# A nanobody against a PadR transcription regulator

The target is a PadR N-terminal domain-containing protein from Lactobacillales, a member of a family of bacterial transcription regulators. The sequence used here may represent just one domain of it.

Target sequence: MTRNSHLPLTETTTYVLLALTQPLHGYGAIQRIAELSNGAVKVAAGTMYGAIENLLKLEWIHEVPSADKRRRVYELTAKGRDILQQEVQRLRQLGNLATQVGY

The site spans a pair of strands, the loops adjoining them and neighboring helices. The binder is a nanobody of 117 residues, numbered sequentially along the chain rather than by an antibody convention. All structures and binding verdicts here come from computation, with no experiment behind them.

Starting nanobody: QVQLVESGGGLVQAGDSLRLSCAASGRTDSIEYMGWFRQAPGKERERVASISYVGDTTDYADSVKGRFTISRDNAKRTLYLQMNTLKPEDTAVYYCAASAPGSKSYWGQGTQVTVSS

Predicted complex (target, then binder):
Amino acid sequence: MTRNSHLPLTETTTYVLLALTQPLHGYGAIQRIAELSNGAVKVAAGTMYGAIENLLKLEWIHEVPSADKRRRVYELTAKGRDILQQEVQRLRQLGNLATQVGY
Amino acid sequence: QVQLVESGGGLVQAGDSLRLSCAASGRTDSIEYMGWFRQAPGKERERVASISYVGDTTDYADSVKGRFTISRDNAKRTLYLQMNTLKPEDTAVYYCAASAPGSKSYWGQGTQVTVSS
Repeated sequence: MTRNSHLPLTETTTYVLLALTQPLHGYGAIQRIAELSNGAVKVAAGTMYGAIENLLKLEWIHEVPSADKRRRVYELTAKGRDILQQEVQRLRQLGNLATQVGY
Repeated sequence: QVQLVESGGGLVQAGDSLRLSCAASGRTDSIEYMGWFRQAPGKERERVASISYVGDTTDYADSVKGRFTISRDNAKRTLYLQMNTLKPEDTAVYYCAASAPGSKSYWGQGTQVTVSS
């Protein structure tokens, strides 16, 4: 089976996609990632903006219209949800293998 | 590369209904979000109603729930806002907005709705 050429995703990219399953601006996404990871994953503002730019180019996210003129809001596209599902499936398969061999 | 043109605004009496339309043209096949926003004179722009293509979810501002209905006709590439039981506080310029993968948000020029008592 041929794996999607974008996989594996980095941990940061995976967390950014997970955060943007709901509409958030960049700062909100940073806070959400910290919340989701219990503080284990902290994303610097510059890293978040770079990730957002790359995800926009890949068409995995889009800017959602919002009333707040000062902050851009982003959310996963259908394509982004699909790639996140594939990465989660990859990680679950790895976890199952680890269990089979005693971890 | 998406153009949005609103229509259907006008002057009406309190209690009346209006139906706003937003015609989308250009690269509309990938639109994943559309919504209606409004801005009254001297006030901040606010979201009125939205439709997310992903999950097929509608959402409404509390001030319009039960009175306004958002809908989309994909064949005509048109977004609608049915506004019933209009009140003077609904007076505003109403804007259509959309987004597509990898794109900035797109906005129409707006259509004026005026509700007199």

At the start, the target's loop residue Pro65 is surrounded by the binder's Tyr33, Phe37, Ala97, Ser105 and Trp107. Glu32 in CDR1 and Val54 in CDR2 meet the target's helix at Ala78, while CDR3 runs along the target from Glu59 to Glu63. Each mutant is made from the running best and compared with it.

## CDR3 along the target's strand

The first mutant is S103I, and its predicted binding is weaker. The binder's Ser103, in CDR3, forms a main-chain hydrogen bond with the target's Glu63. With isoleucine there, the complex cannot be placed reliably, so the new contacts are unknown. A larger side chain may be hard to fit where two backbones come so close.

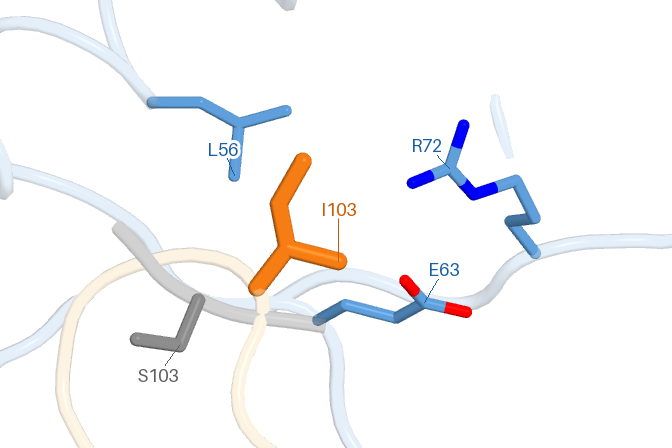
S103I near the target's Leu56, Glu63 and Arg72, with the old side chain in gray, the new one in orange and target residues in blue. In every panel, a dashed line is a polar contact in that particular model; the text follows the consensus of the predictions, so the two can differ.

S103Y also weakens predicted binding, and the binding mode is again uncertain. Tyrosine keeps a hydroxyl but carries it on a large ring. Since an aliphatic and an aromatic replacement both fall short, bulk beside the backbone bond to the target's Glu63 is a plausible shared problem.

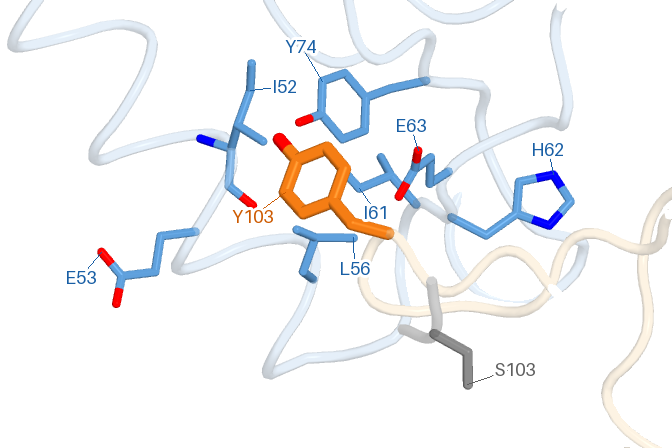
S103Y overlaid on the earlier design's pose, with target residues including Leu56, Ile61, Glu63 and Tyr74.

With G102A, predicted binding is essentially unchanged. The binder's Gly102 bonds backbone to backbone with the target's Ile61, and alanine adds only a methyl group. The mutant has no dependable modelled arrangement, so we cannot say whether that bond survives. The starting design remains the running best.

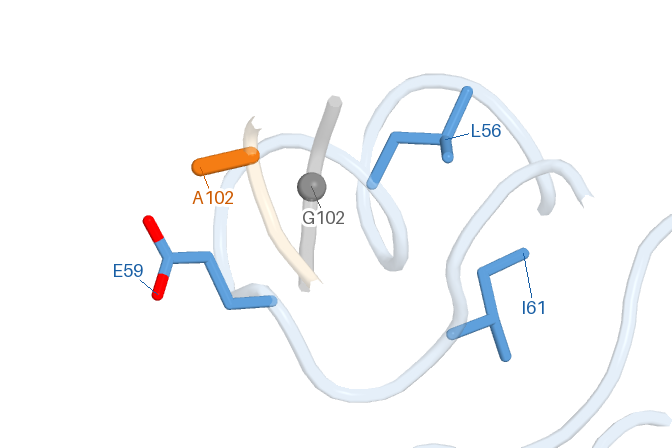
G102A beside the target's Leu56, Glu59 and Ile61.

## CDR2 and the CDR3 loop

G55F+G102S makes predicted binding much stronger. The binder's Gly55, in CDR2, has no lasting contact with the target, whereas phenylalanine reaches the target's Thr21, Glu75, Leu76 and Arg81. Its ring can cover both leucine and the nonpolar portions of the polar side chains. Next door, the binder's Val54 gains contact with the target's Thr77 and a backbone hydrogen bond to Arg81.

CDR3 meanwhile loosens: Ser102 lacks the bond to the target's Ile61, Ser99 leaves the target's His62, and Pro101 leaves the target's Glu59. The contacts point toward the new ring, but this mutant alone cannot separate the edits. Both are carried forward in the new running best.

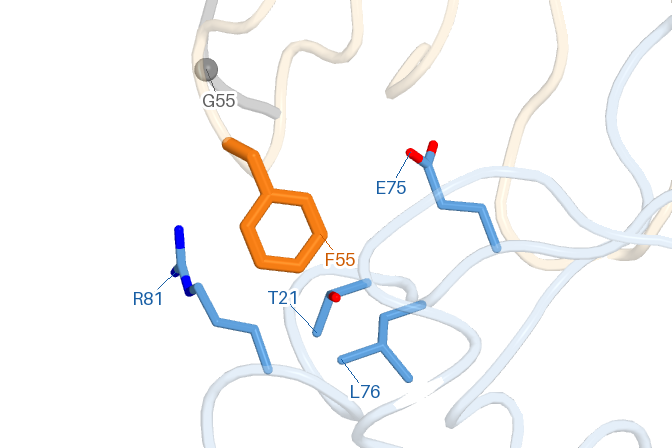
G55F with the target's Thr21, Glu75, Leu76 and Arg81.

Predicted binding is much weaker for S99G+P101K. At binder position 99, serine and glycine alike only graze the target around His62, Glu63 and Pro65. The binder's Pro101 rests against the target's Thr77, while lysine merely brushes that area and forms no firm pairing with the target's acidic Glu59. Adding glycine and removing proline could both make CDR3 floppier, though their shares of the loss are unknown.

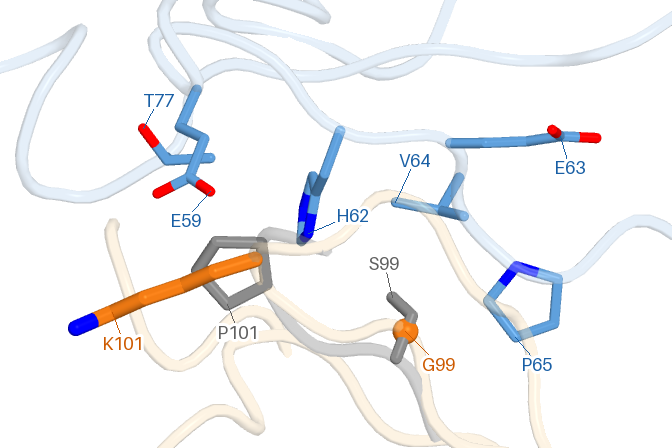
S99G+P101K with the target's Glu59, His62, Glu63, Val64, Pro65 and Thr77.

F55P gives weaker predicted binding. Of the target patch covered by the binder's Phe55, proline retains only Arg81, giving up Thr21, Glu75 and Leu76. The binder's Val54 also loses the target's Thr77. Proline is nonpolar, but its ring folds back onto the backbone and probably lacks the necessary reach.

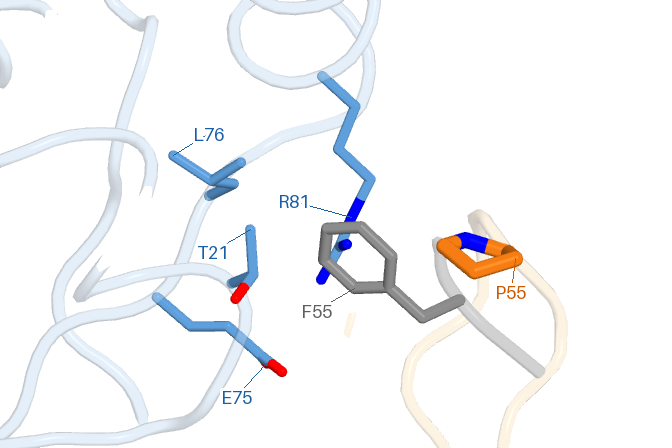
F55P with the target's Thr21, Glu75, Leu76 and Arg81.

S102G, which restores the original residue, gives stronger predicted binding. The binder's Ser102 makes no persistent contact, and glycine only skims the target's Glu59, but the neighboring Pro101 settles back against that glutamate. Glycine may help the loop adopt a suitable turn.

This mutant becomes the running best. It differs from the start only by G55F, so the large earlier gain can now be credited to phenylalanine.

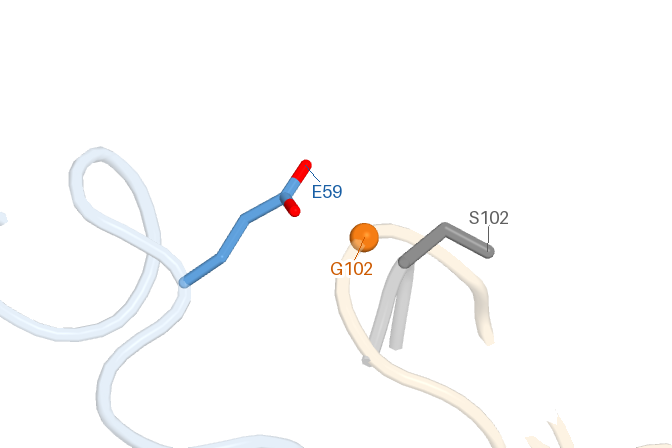
S102G beside the target's Glu59.

## Around the target's Pro65 and Thr77

For Y33W+A97M, predicted binding is far weaker. In the running best, the binder's Tyr33 lies against the target's Val64 and Pro65, and the binder's Ala97 touches the same proline. Both edits enlarge side chains in this shared space, and the mutant yields no trustworthy complex. Crowding is a reasonable guess, but neither edit can be singled out.

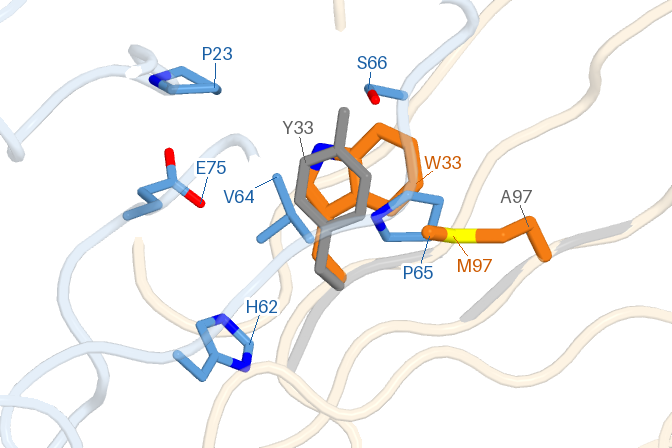
Y33W+A97M overlaid on the earlier design's pose, with target residues including Pro23, Val64, Pro65 and Glu75.

P101S weakens predicted binding sharply. The binder's Pro101 sits against the target's Glu59 and Thr77, and serine holds neither. Other contacts appear: the binder's Ser99 meets the target's His62 and Val64, and its Ser105 hydrogen-bonds to the backbone of the target's Glu63. These do not compensate, which suggests that proline's nonpolar surface, its hold on the loop's shape, or both matter more.

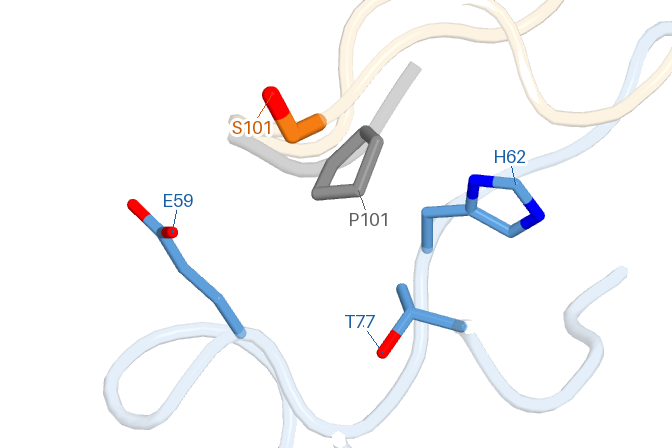
P101S with the target's Glu59, His62 and Thr77.

K104P leaves predicted binding about where it is. Neither lysine nor proline at this CDR3 position engages the target consistently, so removing the charge and restricting the backbone has little apparent effect. The edit is not carried forward.

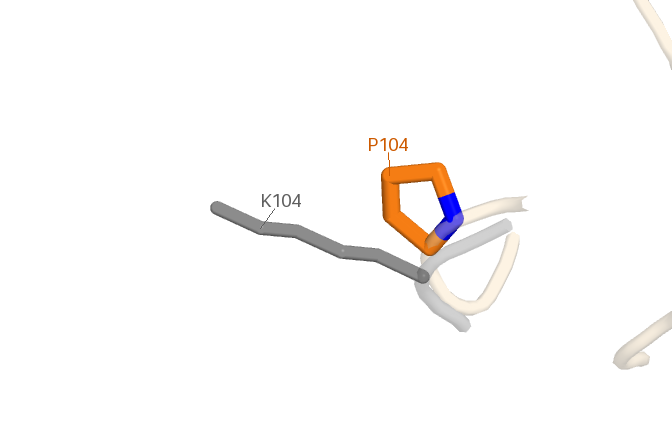
K104P, with no target residue near enough to be drawn.

## The helix at Ala78 and its surroundings

Much weaker predicted binding follows V54Y+S99F. The binder's Val54 nestles against the target's Thr77, Ala78 and Arg81, with its backbone bonded to that arginine. The binder's Ser99 now hydrogen-bonds to the backbone of the target's Glu63. With rings at both positions, the placement of the nanobody is uncertain. Either ring might be too large, and phenylalanine also lacks serine's hydroxyl.

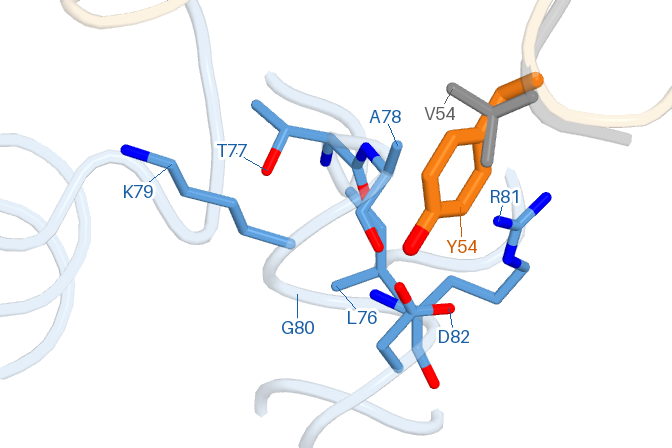
V54Y overlaid on the earlier design's pose, with target residues including Thr77, Ala78, Arg81 and Asp82.

E32L+F55N likewise makes predicted binding far weaker. The binder's Glu32 touches the target's Thr77 and Ala78 and hydrogen-bonds to the Ala78 backbone. Leucine cannot make that side-chain bond and lies against the target's His62 and Thr77 instead. At binder position 55, asparagine only grazes the target's Glu75, leaving Thr21 and Leu76.

The binder's Val54 also loses the target's Ala78 and its bond to Arg81. New hydrogen bonds from the binder's Gln39 and Ser99, to the target's Lys69 and His62 respectively, do not make up for this. Both edits remove interactions, so either could be responsible.

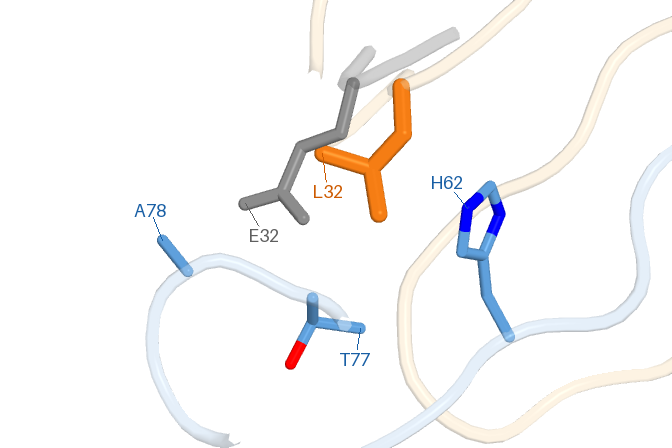
E32L with the target's His62, Thr77 and Ala78.

F55Y adds just a hydroxyl, yet predicted binding is much weaker. Tyrosine still meets the target's Thr21 and Leu76, and it touches Arg81 in place of Glu75. That modest shift does not fully explain so large a loss. The hydroxyl may displace the ring or be partly buried without a partner.

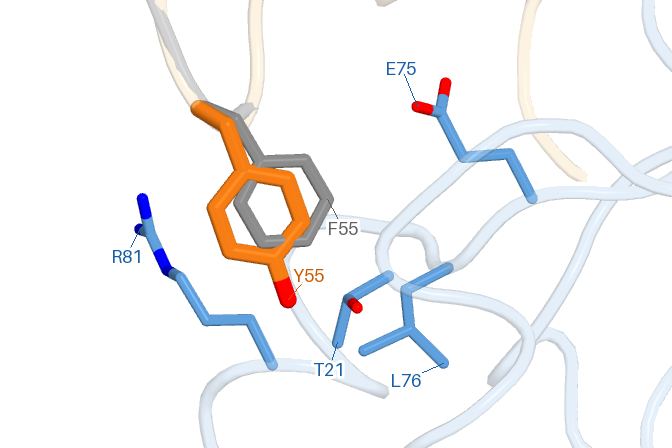
F55Y with the target's Thr21, Glu75, Leu76 and Arg81.

## CDR1 and CDR2 on either side of the target's Glu75

With Y33M, predicted binding is weaker. Methionine keeps the contact with the target's Pro65 but loses Val64, and the binder's Ser99 trades its bond to the target's Glu63 for contact with Pro65. A flat aromatic ring probably covers this nonpolar stretch better than a slender, flexible chain does.

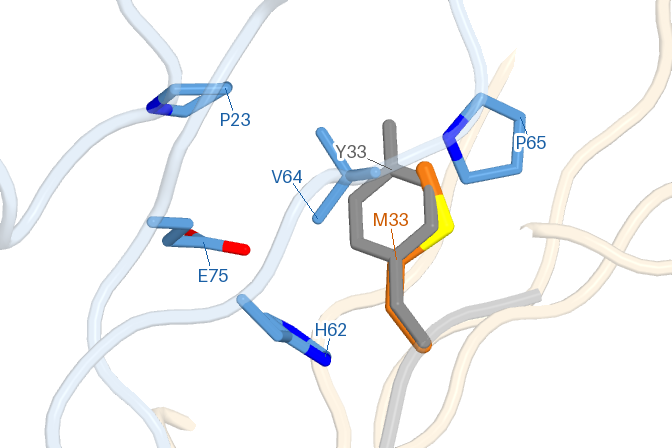
Y33M with the target's Pro23, His62, Val64, Pro65 and Glu75.

E32I produces a large drop in predicted binding. Like leucine, isoleucine lies against the target's His62 and Thr77 and gives up both the contact and the hydrogen bond with Ala78. The binder's Pro101 also loses the target's Glu59, and its Ser99 loses the bond to Glu63.

Here the edit at position 32 stands alone. Backbone NH groups at the start of a helix often lack partners and suit a carboxylate, so glutamate may be capping this helix in a way that neither hydrocarbon side chain can.

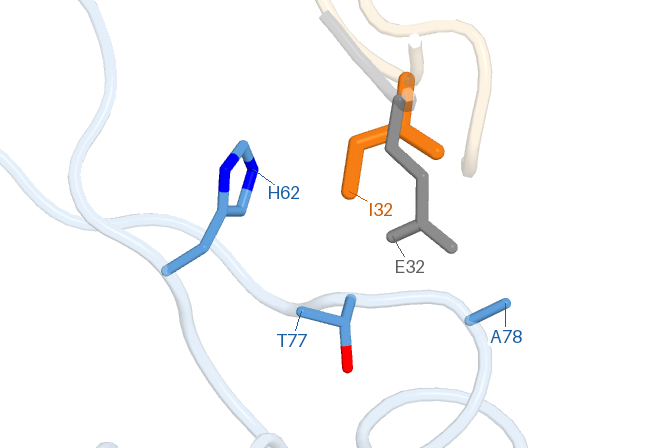
E32I with the target's His62, Thr77 and Ala78.

Predicted binding is far weaker with F55W+G102D. Tryptophan touches the target's Thr21, Leu76 and Arg81 and hydrogen-bonds to the Thr21 backbone, but like tyrosine it loses Glu75. Aspartate, like the glycine it replaces, only skims the target's Glu59, yet it brings a negative charge near that acid.

The binder's Pro101 loses Glu59, while its Ala100 and Ser103 gain hydrogen bonds to the target's His62 and Glu63. An oversized ring, charge repulsion or both could be at work. New hydrogen bonds evidently do not guarantee a better prediction.

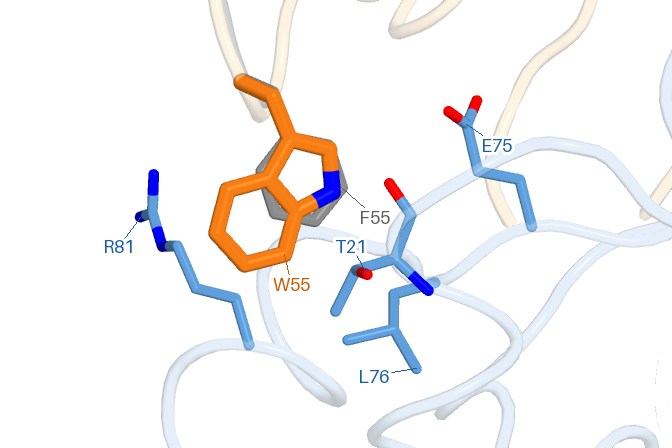
F55W with the target's Thr21, Glu75, Leu76 and Arg81.

## The two flanks of CDR3

S105P strengthens predicted binding. The binder's Ser105 touches only the target's Pro65, whereas proline lies along Glu63, Val64 and Pro65. Its ring offers more nonpolar surface and may also steady this end of CDR3. The gain comes even though the binder's Ser99 loses its bond to the target's Glu63 backbone, so that bond seems dispensable. This mutant becomes the running best.

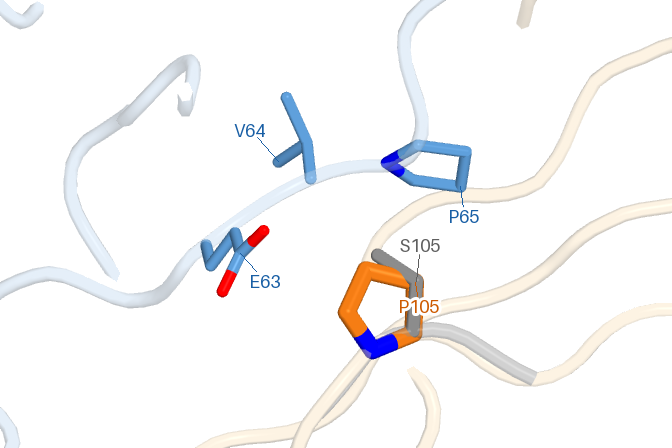
S105P with the target's Glu63, Val64 and Pro65.

For P101I, predicted binding is weaker. Isoleucine keeps proline's contacts with the target's Glu59 and Thr77, and the binder's Ser99 even gains hydrogen bonds to the target's His62 and Glu63, plus contact with Val64. The contacts therefore do not explain the loss. Taken with serine and lysine, the result suggests that proline contributes backbone shape as well as nonpolar surface.

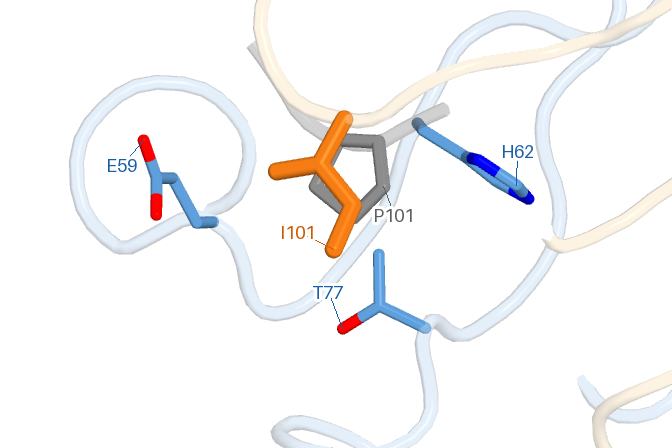
P101I with the target's Glu59, His62 and Thr77.

## What this target wants from a binder

The best design overall is the starting nanobody with G55F+S105P. Its predicted binding is much stronger than that of the start, and its interface is modelled with confidence.

Final nanobody: QVQLVESGGGLVQAGDSLRLSCAASGRTDSIEYMGWFRQAPGKERERVASISYVFDTTDYADSVKGRFTISRDNAKRTLYLQMNTLKPEDTAVYYCAASAPGSKPYWGQGTQVTVSS

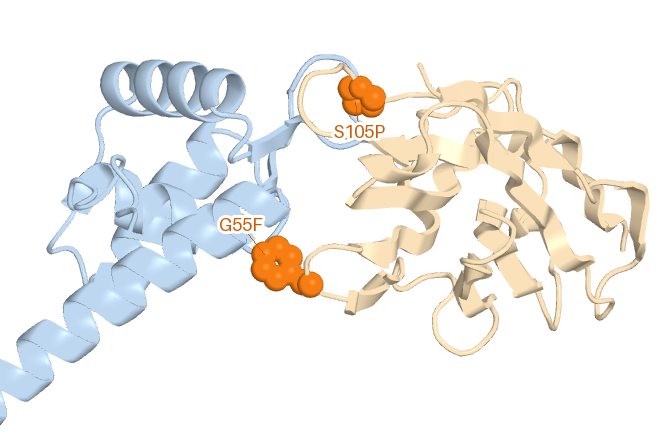
The whole final complex, with the target in pale blue, the binder in pale orange and the side chains that differ from the start as orange spheres.

The predictions favor phenylalanine at binder position 55, covering the target's Thr21, Glu75 and Leu76. Glycine, proline and tyrosine each do worse alone, as do asparagine and tryptophan in paired edits. At the target's Ala78 helix, they favor the hydrogen-bonding Glu32 over a hydrophobic replacement, and the best design keeps the compact Val54 there too.

Around the target's Val64 and Pro65, the predictions favor the rings of the binder's Tyr33 and Pro105, with Phe37, Ala97 and Trp107 retained around them. Elsewhere in CDR3, they favor Pro101 against the target's Glu59 and Thr77, and glycine over serine at 102, while position 104 appears tolerant.

They argue against bulk at binder position 103, against enlarging 33 and 97 or 54 and 99 together, and against trading closely fitted side chains for extra hydrogen bonds along CDR3.